User: The target is acyl carrier protein from Cystobacterineae: MNRDALKKTVLDALSTVAPELAPSTLRPDEPLREQLDIDSFDFLQCIVEVDRVLGVSIPEEDYGRLATLDGFVDYLARRLAAPGTQSSLPTQESGR

The starting nanobody, numbered sequentially: QVQLQESGGGLVQAGGSLRLSCAASGSISELQLSGWYRQAPGKEREFVAAIVSEEIKDYADSVKGRFTISRDNAKNTVYLQMNSLKPEDTAVYYCAVRVRGSSPTTYWGQGTQVTVSS

Modelled complex:
């Protein structure tokens, strides 16, 4: 999945909690929570949507990497490139 | 339409424990996210804890390590186990849920009072 598709996925997830979101006004390198006035409950909703769309379960220890749009997209690209994270295949015995 | 029934609040001494319950009923087939907020008099309502699954939970820094959120999907009930309670935990605790789909609607319970005496 290319970065434009990942970016669209994250923006779609953000739209479920910030329906007034205009993607062109979003600064990709600035904190999402400040730009969208969303709280921890809203943030978890975005994580749920990403998991359902991409099959990427994001553990709490990684939430700090998701503070900006660019950071979120980079994280997902890294997770989807790693062995054993493919959403359409059974999990190998990695133990993660 | 979702309806929430909270229970388990009350008066407890500092260091004690309480377990809050929130039972959800109504149109709950797409329940995605459940959690707890609290509000002390004269303060803004603040996030306490939320749960999506056994793998996806979050806690406010002030309660992490002391509170545990869990959910029984068969009963559509969310629990908040509160241990090592402090007077600063005194607040009305509100159950909150959000359902997948039509609009970003958060449903709130009526609230249950938790009072921690010193």
């Amino acid at each position: 999945m290319n970065r434009d598709a990942l970016k669209k996925t994250v923006l779609d997830a953000l739209s479920t909690v910030a329906p007034e979101l205009a993607p062109s006004t979003l600064r990709p390198d600035e904190p999402l929570r400040e730009q969208l006035d969303i709280d921890s409950f809203d943030f978890l909703q975005c994580i749920v949507e990403v998991d359902r769309v991409l099959g990427v379960s994001i553990p709490e220890e990684d939430y700090g990497r998701l503070a900006t749009l660019d950071g979120f997209v980079d994280y997902l690209a890294r997770r989807l490139a790693a062995p054993g994270t493919q959403s359409s295949l059974p999990t190998q015995e990695s133990g993660r | 339409q979702v309806q929430l029934q909270e229970s388990g609040g009350g008066l407890v001494q500092a260091g004690g424990s309480l377990r809050l319950s929130c039972a959800a009923s109504g149109s709950i087939s797409e329940l995605q996210l459940s959690g707890w907020y609290r509000q002390a008099p004269g303060k803004e309502r603040e996030f306490v804890a939320a749960i999506v699954s056994e793998e996806i939970k979050d806690y406010a820094d002030s309660v992490k390590g002391r509170f545990t959120i869990s959910r029984d999907n068969a009963k559509n009930t969310v629990y908040l186990q509160m241990n090592s309670l402090k007077p600063e935990d005194t607040a009305v605790y509100y159950c909150a849920v959000r359902v997948r789909g039509s609009s970003p609607t958060t449903y709130w319970g009526q609230g249950t009072q938790v009072t921690v005496s010193s």

Expert: All structures and binding effects here are computed rather than measured, and may be mistaken.

User: The first candidate swaps the binder's Gln32→Asn + Gly35→Ile + Asp58→Thr. Gln32 grazes target Val48, Gly35 grazes target Phe41, and Asp58 rests on target Tyr63 near Glu60. This would impair recognition. True?

Expert: True, as predicted. No reliable pose emerges; Ile35 may crowd target Phe41, though it isn't tested alone. The start remains the working design.

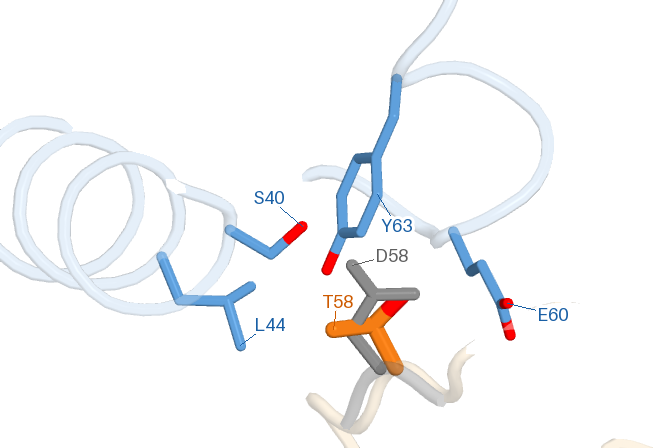
Asp58→Thr overlaid near target Glu60 and Tyr63, with old side chain gray, new orange and target residues blue. These views use one predicted model apiece and draw its polar contacts as dashes; a bond that most other predictions lack is treated as absent in the text.

User: Ser34 and Gly35 brush target Phe41; Arg98 contacts target Phe41 and Gln45 and salt-bridges Asp42. Is Ser34→Gly + Gly35→Ile + Arg98→Lys worse at binding?

Expert: Yes, it is predicted worse, with no dependable pose. Lysine keeps the charge, so the recurring Ile35 is a suspect.

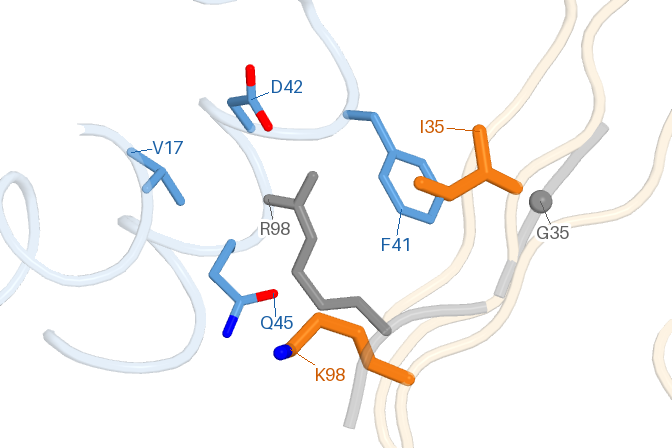
Arg98→Lys + Gly35→Ile overlaid near target Phe41 and Asp42.

User: Does Asp58→Ile, beside target Glu60 and Tyr63, leave binding better or worse?

Expert: Neither; predicted binding is about equal. Ile58 still rests on target Tyr63 and removes a like-charge pairing, but binder Arg100 loses its salt bridge to target Glu49, perhaps offsetting that.

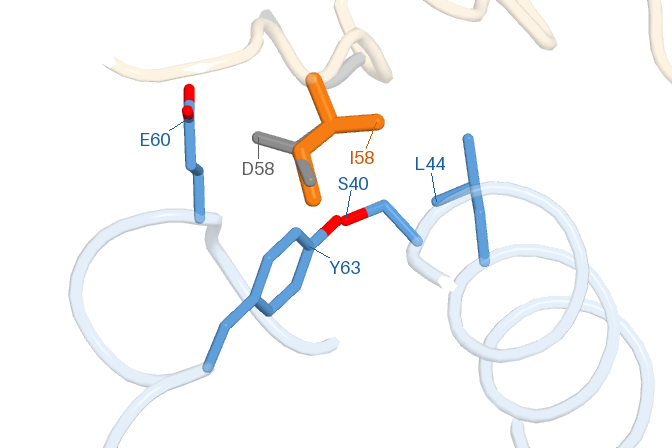
Asp58→Ile near target Glu60 and Tyr63.

User: Assume Asp58→Gly + Pro104→Ser, where Pro104 leans on target Thr16. Is binding predicted to drop?

Expert: No, it should stay level. Gly58 hardly reaches the target and Ser104 makes no lasting contact, so both original side chains seem dispensable.

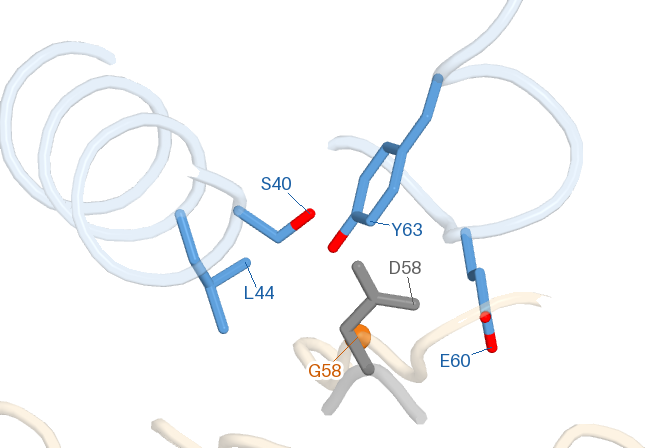
Asp58→Gly near target Glu60 and Tyr63.

User: Leu33 nestles against target Phe41, Leu44 and Gln45. Leu33→Tyr would impair recognition. True?

Expert: True, recognition is predicted to suffer, and the pose becomes uncertain. A rigid ring probably fits poorly where branched leucine sits.

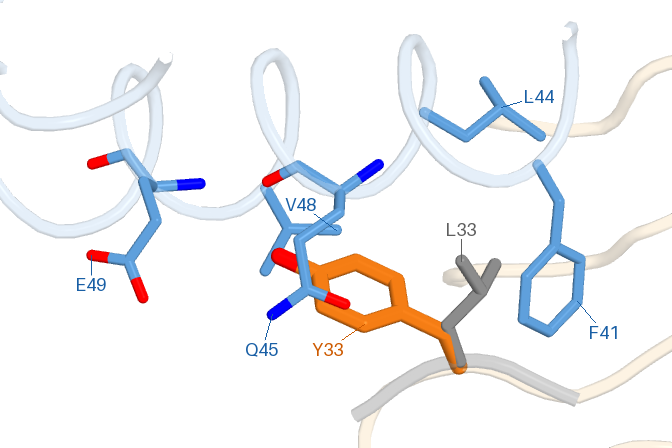
Leu33→Tyr overlaid near target Phe41, Leu44 and Gln45.

User: Is Leu33→Phe + Pro104→Asn, at that patch and target Thr16, worse than the working design?

Expert: Yes, it is modelled as worse, without a trustworthy pose. Pro104 has proved replaceable once, pointing tentatively to the ring at 33.

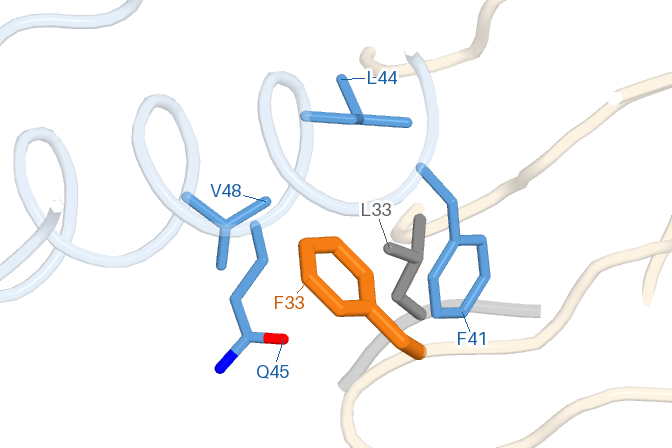
Leu33→Phe near target Phe41, Leu44 and Gln45.

User: Gly35→Arg + Asp58→Asn + Arg98→Lys alters neighbors of target Phe41, Tyr63 and Asp42. Better or worse?

Expert: Worse, by prediction, and no pose is convincing. Arg35 may force a long, charged side chain against target Phe41, though Lys98 could contribute.

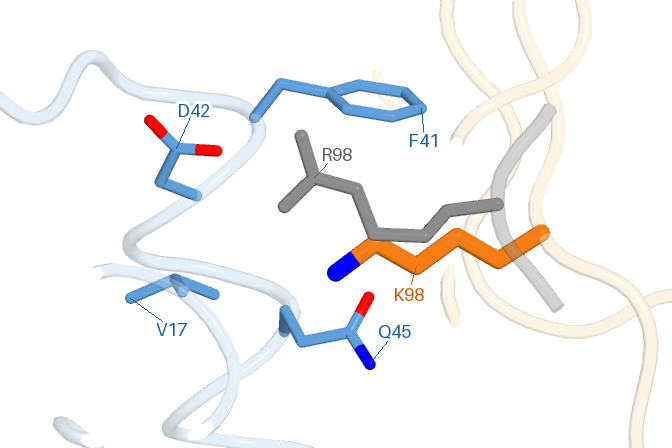
Arg98→Lys overlaid near target Phe41 and Asp42.

User: Assume Leu33→Gly + Lys57→His + Val97→Pro. Besides Leu33's patch, Lys57 skims target Glu60 and Tyr63, and Val97 skims target Phe41. Does predicted binding drop?

Expert: Yes, it drops, with no settled pose. Glycine removes hydrophobic packing, and proline may distort the backbone entering CDR3.

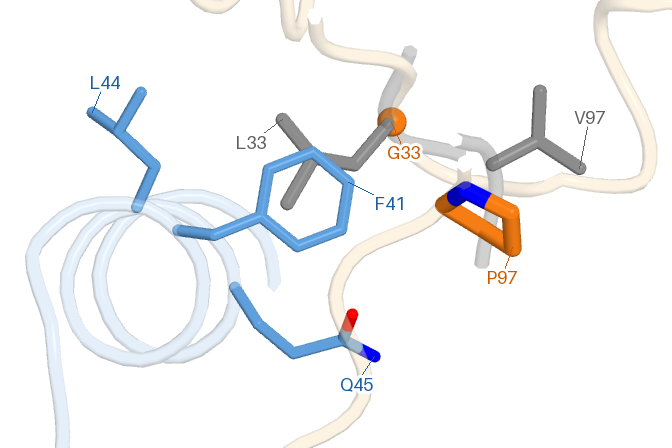
Leu33→Gly + Val97→Pro overlaid near target Phe41 and Leu44.

User: Arg98 salt-bridges target Asp42; Arg100 salt-bridges target Glu49 but lies against positive Arg52. Arg98→Leu + Arg100→His would impair recognition. True?

Expert: Not true; predicted recognition holds steady. Leu98 meets target Val48, and His100 just brushes target Val48 and Arg52. New packing and less repulsion may compensate for the lost bridges.

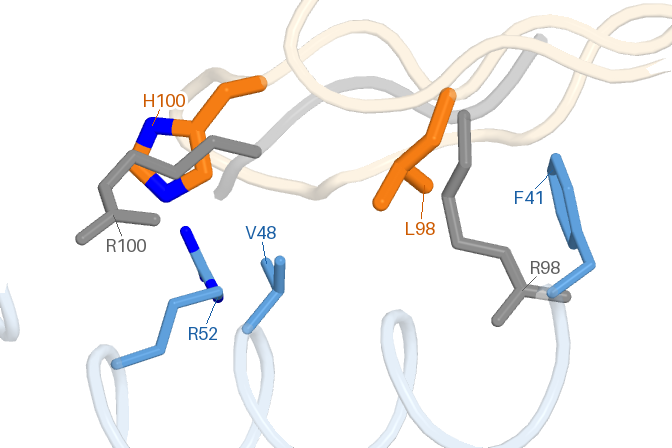
Arg98→Leu + Arg100→His near target Val48 and Arg52.

User: Ala50 sits against target Phe41, and Lys57 skims target Glu60 and Tyr63. Is Ala50→Trp + Lys57→Asn worse?

Expert: Yes, it is expected to bind worse and cannot be placed confidently. Tryptophan plausibly fills space that target Phe41 needs.

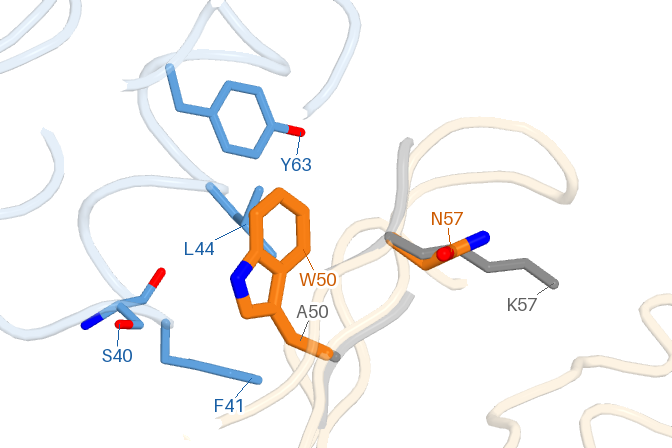
Ala50→Trp + Lys57→Asn overlaid near target Phe41 and Tyr63.

User: Gly35 borders target Phe41, and Val52 presses on target Val48. Does Gly35→Asp + Val52→Thr leave binding better or worse?

Expert: Worse in the prediction, with an unresolved pose. Both add polarity beside hydrophobic residues. Every Gly35 replacement has fared poorly, though always alongside other swaps.

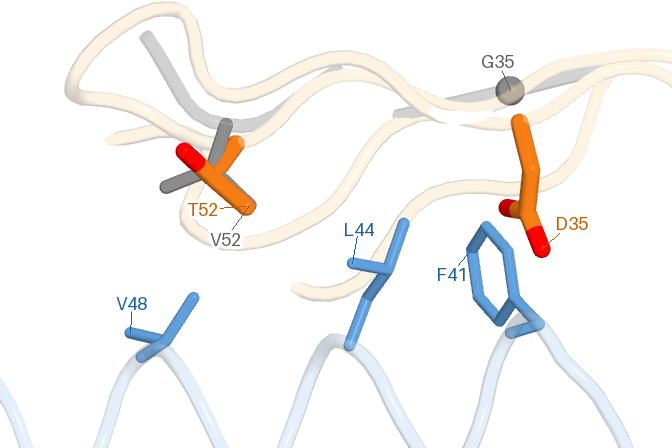
Val52→Thr + Gly35→Asp overlaid near target Phe41 and Val48.

User: Assume Glu55→Val + Asp58→Gly. Glu55 has no stable contact; Asp58 sits by target Glu60 and Tyr63. Is binding predicted to drop?

Expert: No, it's predicted to rise, making this the working design. Val55 settles on target Ser57 and Pro59, binder Ile56 reaches target Asp51 and Ser57, and binder Lys57 gains a backbone hydrogen bond to target Tyr63. Shedding two negative charges probably lets CDR2 approach this acidic surface. Gly58 brought no gain in its earlier pairing, suggesting Val55 matters.

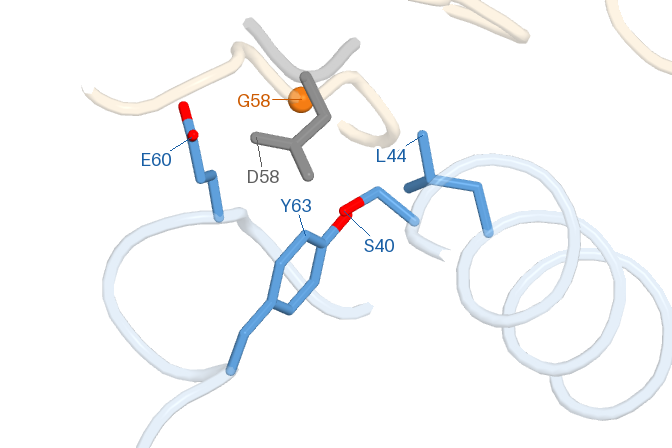
Asp58→Gly near target Leu44, Glu60 and Tyr63.

User: Ser34 grazes target Phe41, Lys57 has that bond to target Tyr63, and Thr105 lacks steady contacts. Ser34→Met + Lys57→Ile + Thr105→Val would impair recognition. True?

Expert: Not true; predicted recognition improves, and all three carry forward. Ile57 keeps the backbone bond and binder Thr106 now meets target Phe41. The swapped residues gain no contacts, so the cause is unclear.

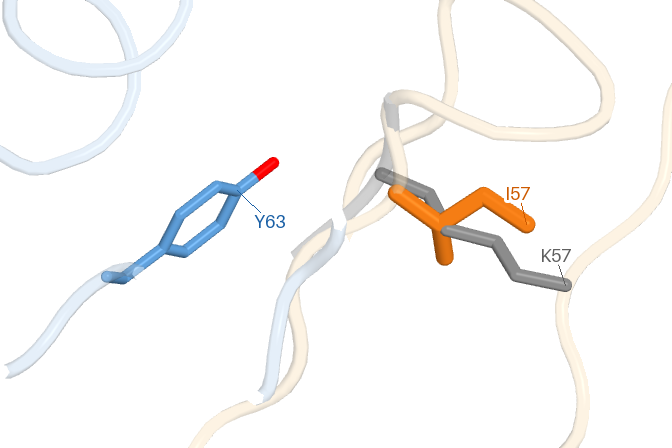
Lys57→Ile near target Tyr63.

User: Ile56 lies against target Ile47 and Asp51, and Ala96 against target Phe41. Is Ile56→Trp + Ala96→Trp worse than the working design?

Expert: Yes, predicted to be far worse, with no credible pose. Either tryptophan could overfill an already snug site.

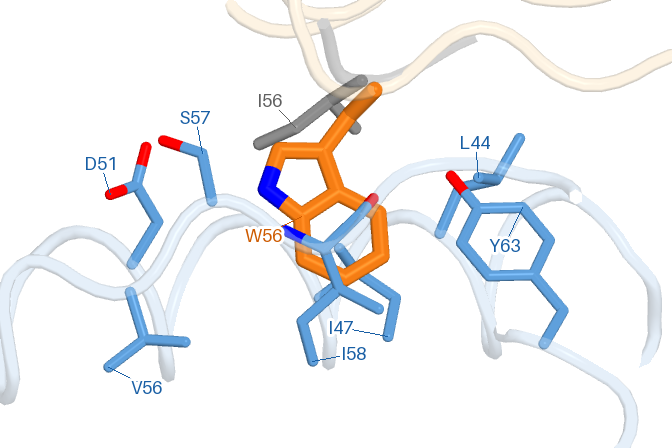
Ile56→Trp overlaid near target Ile47 and Asp51.

User: Glu30 has no steady contact, Gln32 hydrogen-bonds target Gln45 and touches Val48, and Val55 covers target Ser57 and Pro59. Is Glu30→Ser + Gln32→Asp + Val55→Arg better or worse?

Expert: Far worse, as modelled. Asp32 loses both contacts, Arg55 keeps only target Ser57, and Ser30 stays disengaged. Charged side chains probably suit those two packing sites poorly.

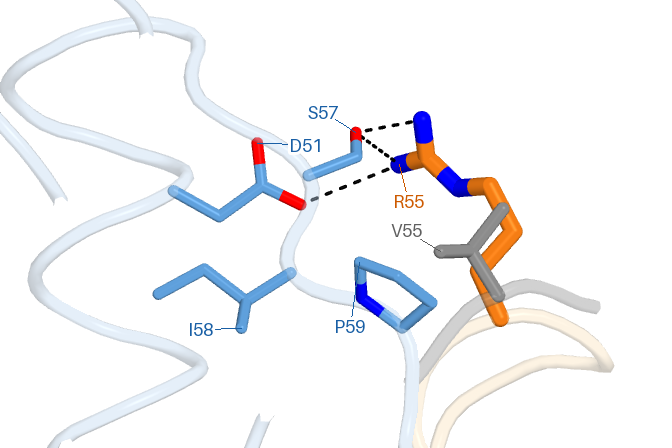
Val55→Arg near target Ser57 and Pro59.

User: Assume Val55→Leu alone, over target Ser57 and Pro59. Is binding predicted to drop?

Expert: Yes, predicted to drop. Leu55 only skims target Ser57 and Ile58, losing Pro59. Valine's compact shape seems to matter, beyond simply being hydrophobic.

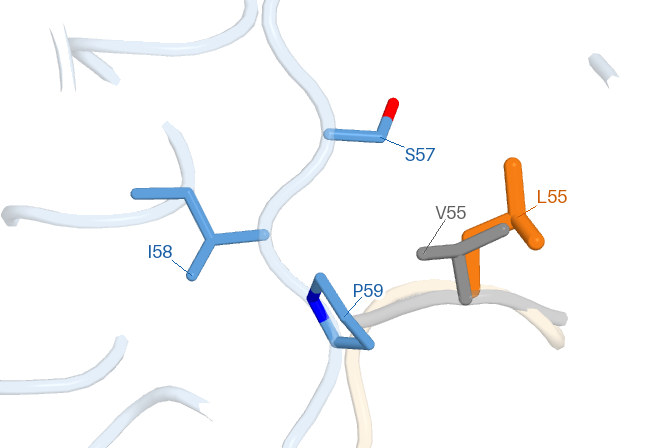
Val55→Leu near target Ser57, Ile58 and Pro59.

User: Val52 contacts target Val48, Val55 target Ser57 and Pro59, and Ser103 target Gln45. Val52→Ala + Val55→Ser + Ser103→Gly would impair recognition. True?

Expert: Not true; predicted recognition stays steady. All three contacts fade, but binder Phe47 reaches target Leu44 and binder Arg98 regains target Gln45, perhaps compensating.

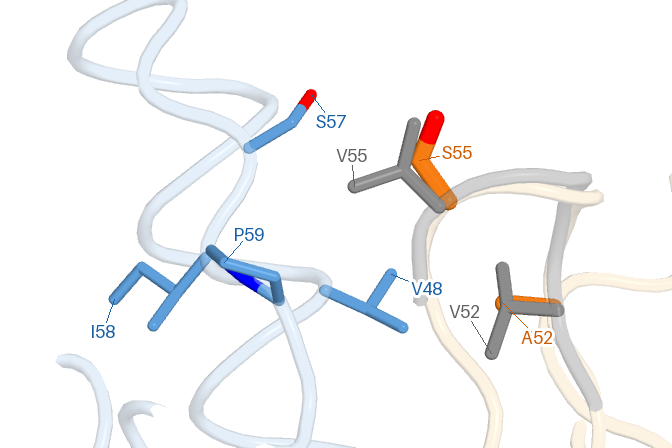
Val55→Ser + Val52→Ala near target Val48, Ser57 and Pro59.

User: Is Val52→Ala alone, facing target Val48, worse than the working design?

Expert: No, it is predicted better and becomes the working design. Ala52 scarcely touches target Val48, and the backbone bond to target Tyr63 goes, but those Phe47 and Arg98 contacts return. Less bulk may let neighbors seat closer. Ser55, Gly103 or both apparently cancel this gain in the previous candidate.

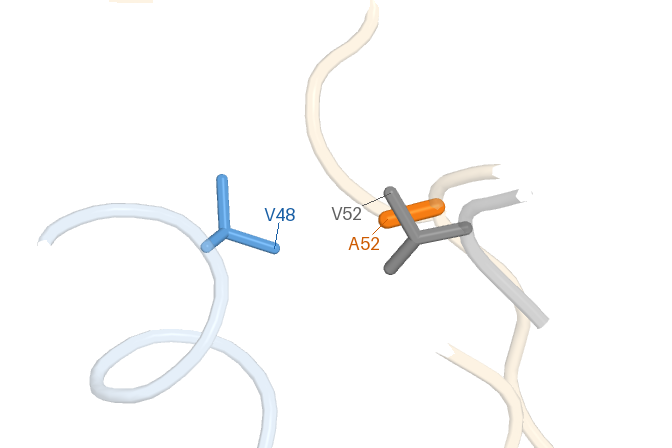
Val52→Ala near target Val48.

User: Leu33 still contacts target Phe41, Leu44 and Gln45. Does Leu33→Phe leave binding better or worse?

Expert: Worse, by prediction. Phe33 touches the same residues, but binder Tyr37 loses its hydrogen bond to target Asp39, and binder Gln32 and Arg98 lose packing. Despite gains elsewhere, the ring seems to displace its neighbors.

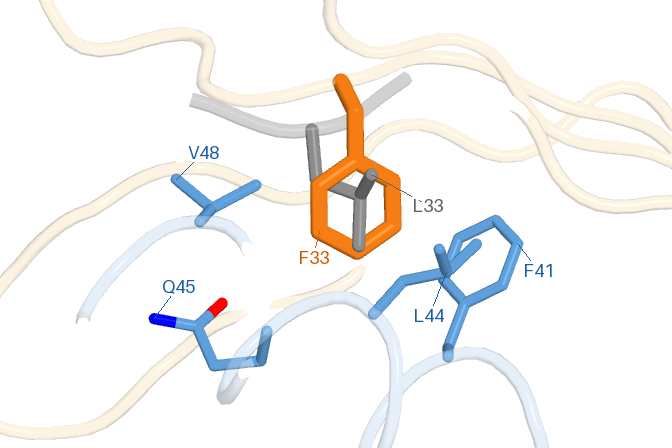
Leu33→Phe near target Phe41, Leu44 and Gln45.

User: Which design is best overall, and what does this target want?

Expert: The best carries Ser34→Met + Val52→Ala + Glu55→Val + Lys57→Ile + Asp58→Gly + Thr105→Val, with a confident pose and far better predicted binding than the start.

Its sequence: QVQLQESGGGLVQAGGSLRLSCAASGSISELQLMGWYRQAPGKEREFVAAIASEVIIGYADSVKGRFTISRDNAKNTVYLQMNSLKPEDTAVYYCAVRVRGSSPVTYWGQGTQVTVSS

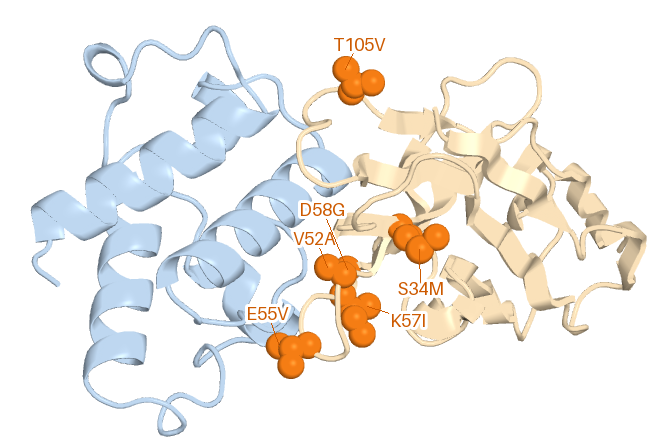
The final complex, target pale blue and binder pale orange, with changed side chains as orange spheres.

The predictions favor enclosing target Phe41 with binder Leu33, aromatic Tyr37 and Phe47, and small Gly35, Ala50 and Ala96. In CDR2 they favor small Ala52, compact Val55 on target Ser57 and Pro59, and Ile56 against target Ile47, Val48 and Asp51.

Around that core, binder Gln32, Tyr37 and Lys64 make polar links to target Gln45, Asp39 and Glu60, respectively. Binder Arg98 pairs with target Asp42, although it and Arg100 appear replaceable together, and position 58 is tolerant.

The predictions disfavor rings at binder position 33 and leucine at 55. More tentatively, since those swaps come in combinations, avoid added bulk around target Phe41 and charged side chains at binder positions 32, 35 and 55.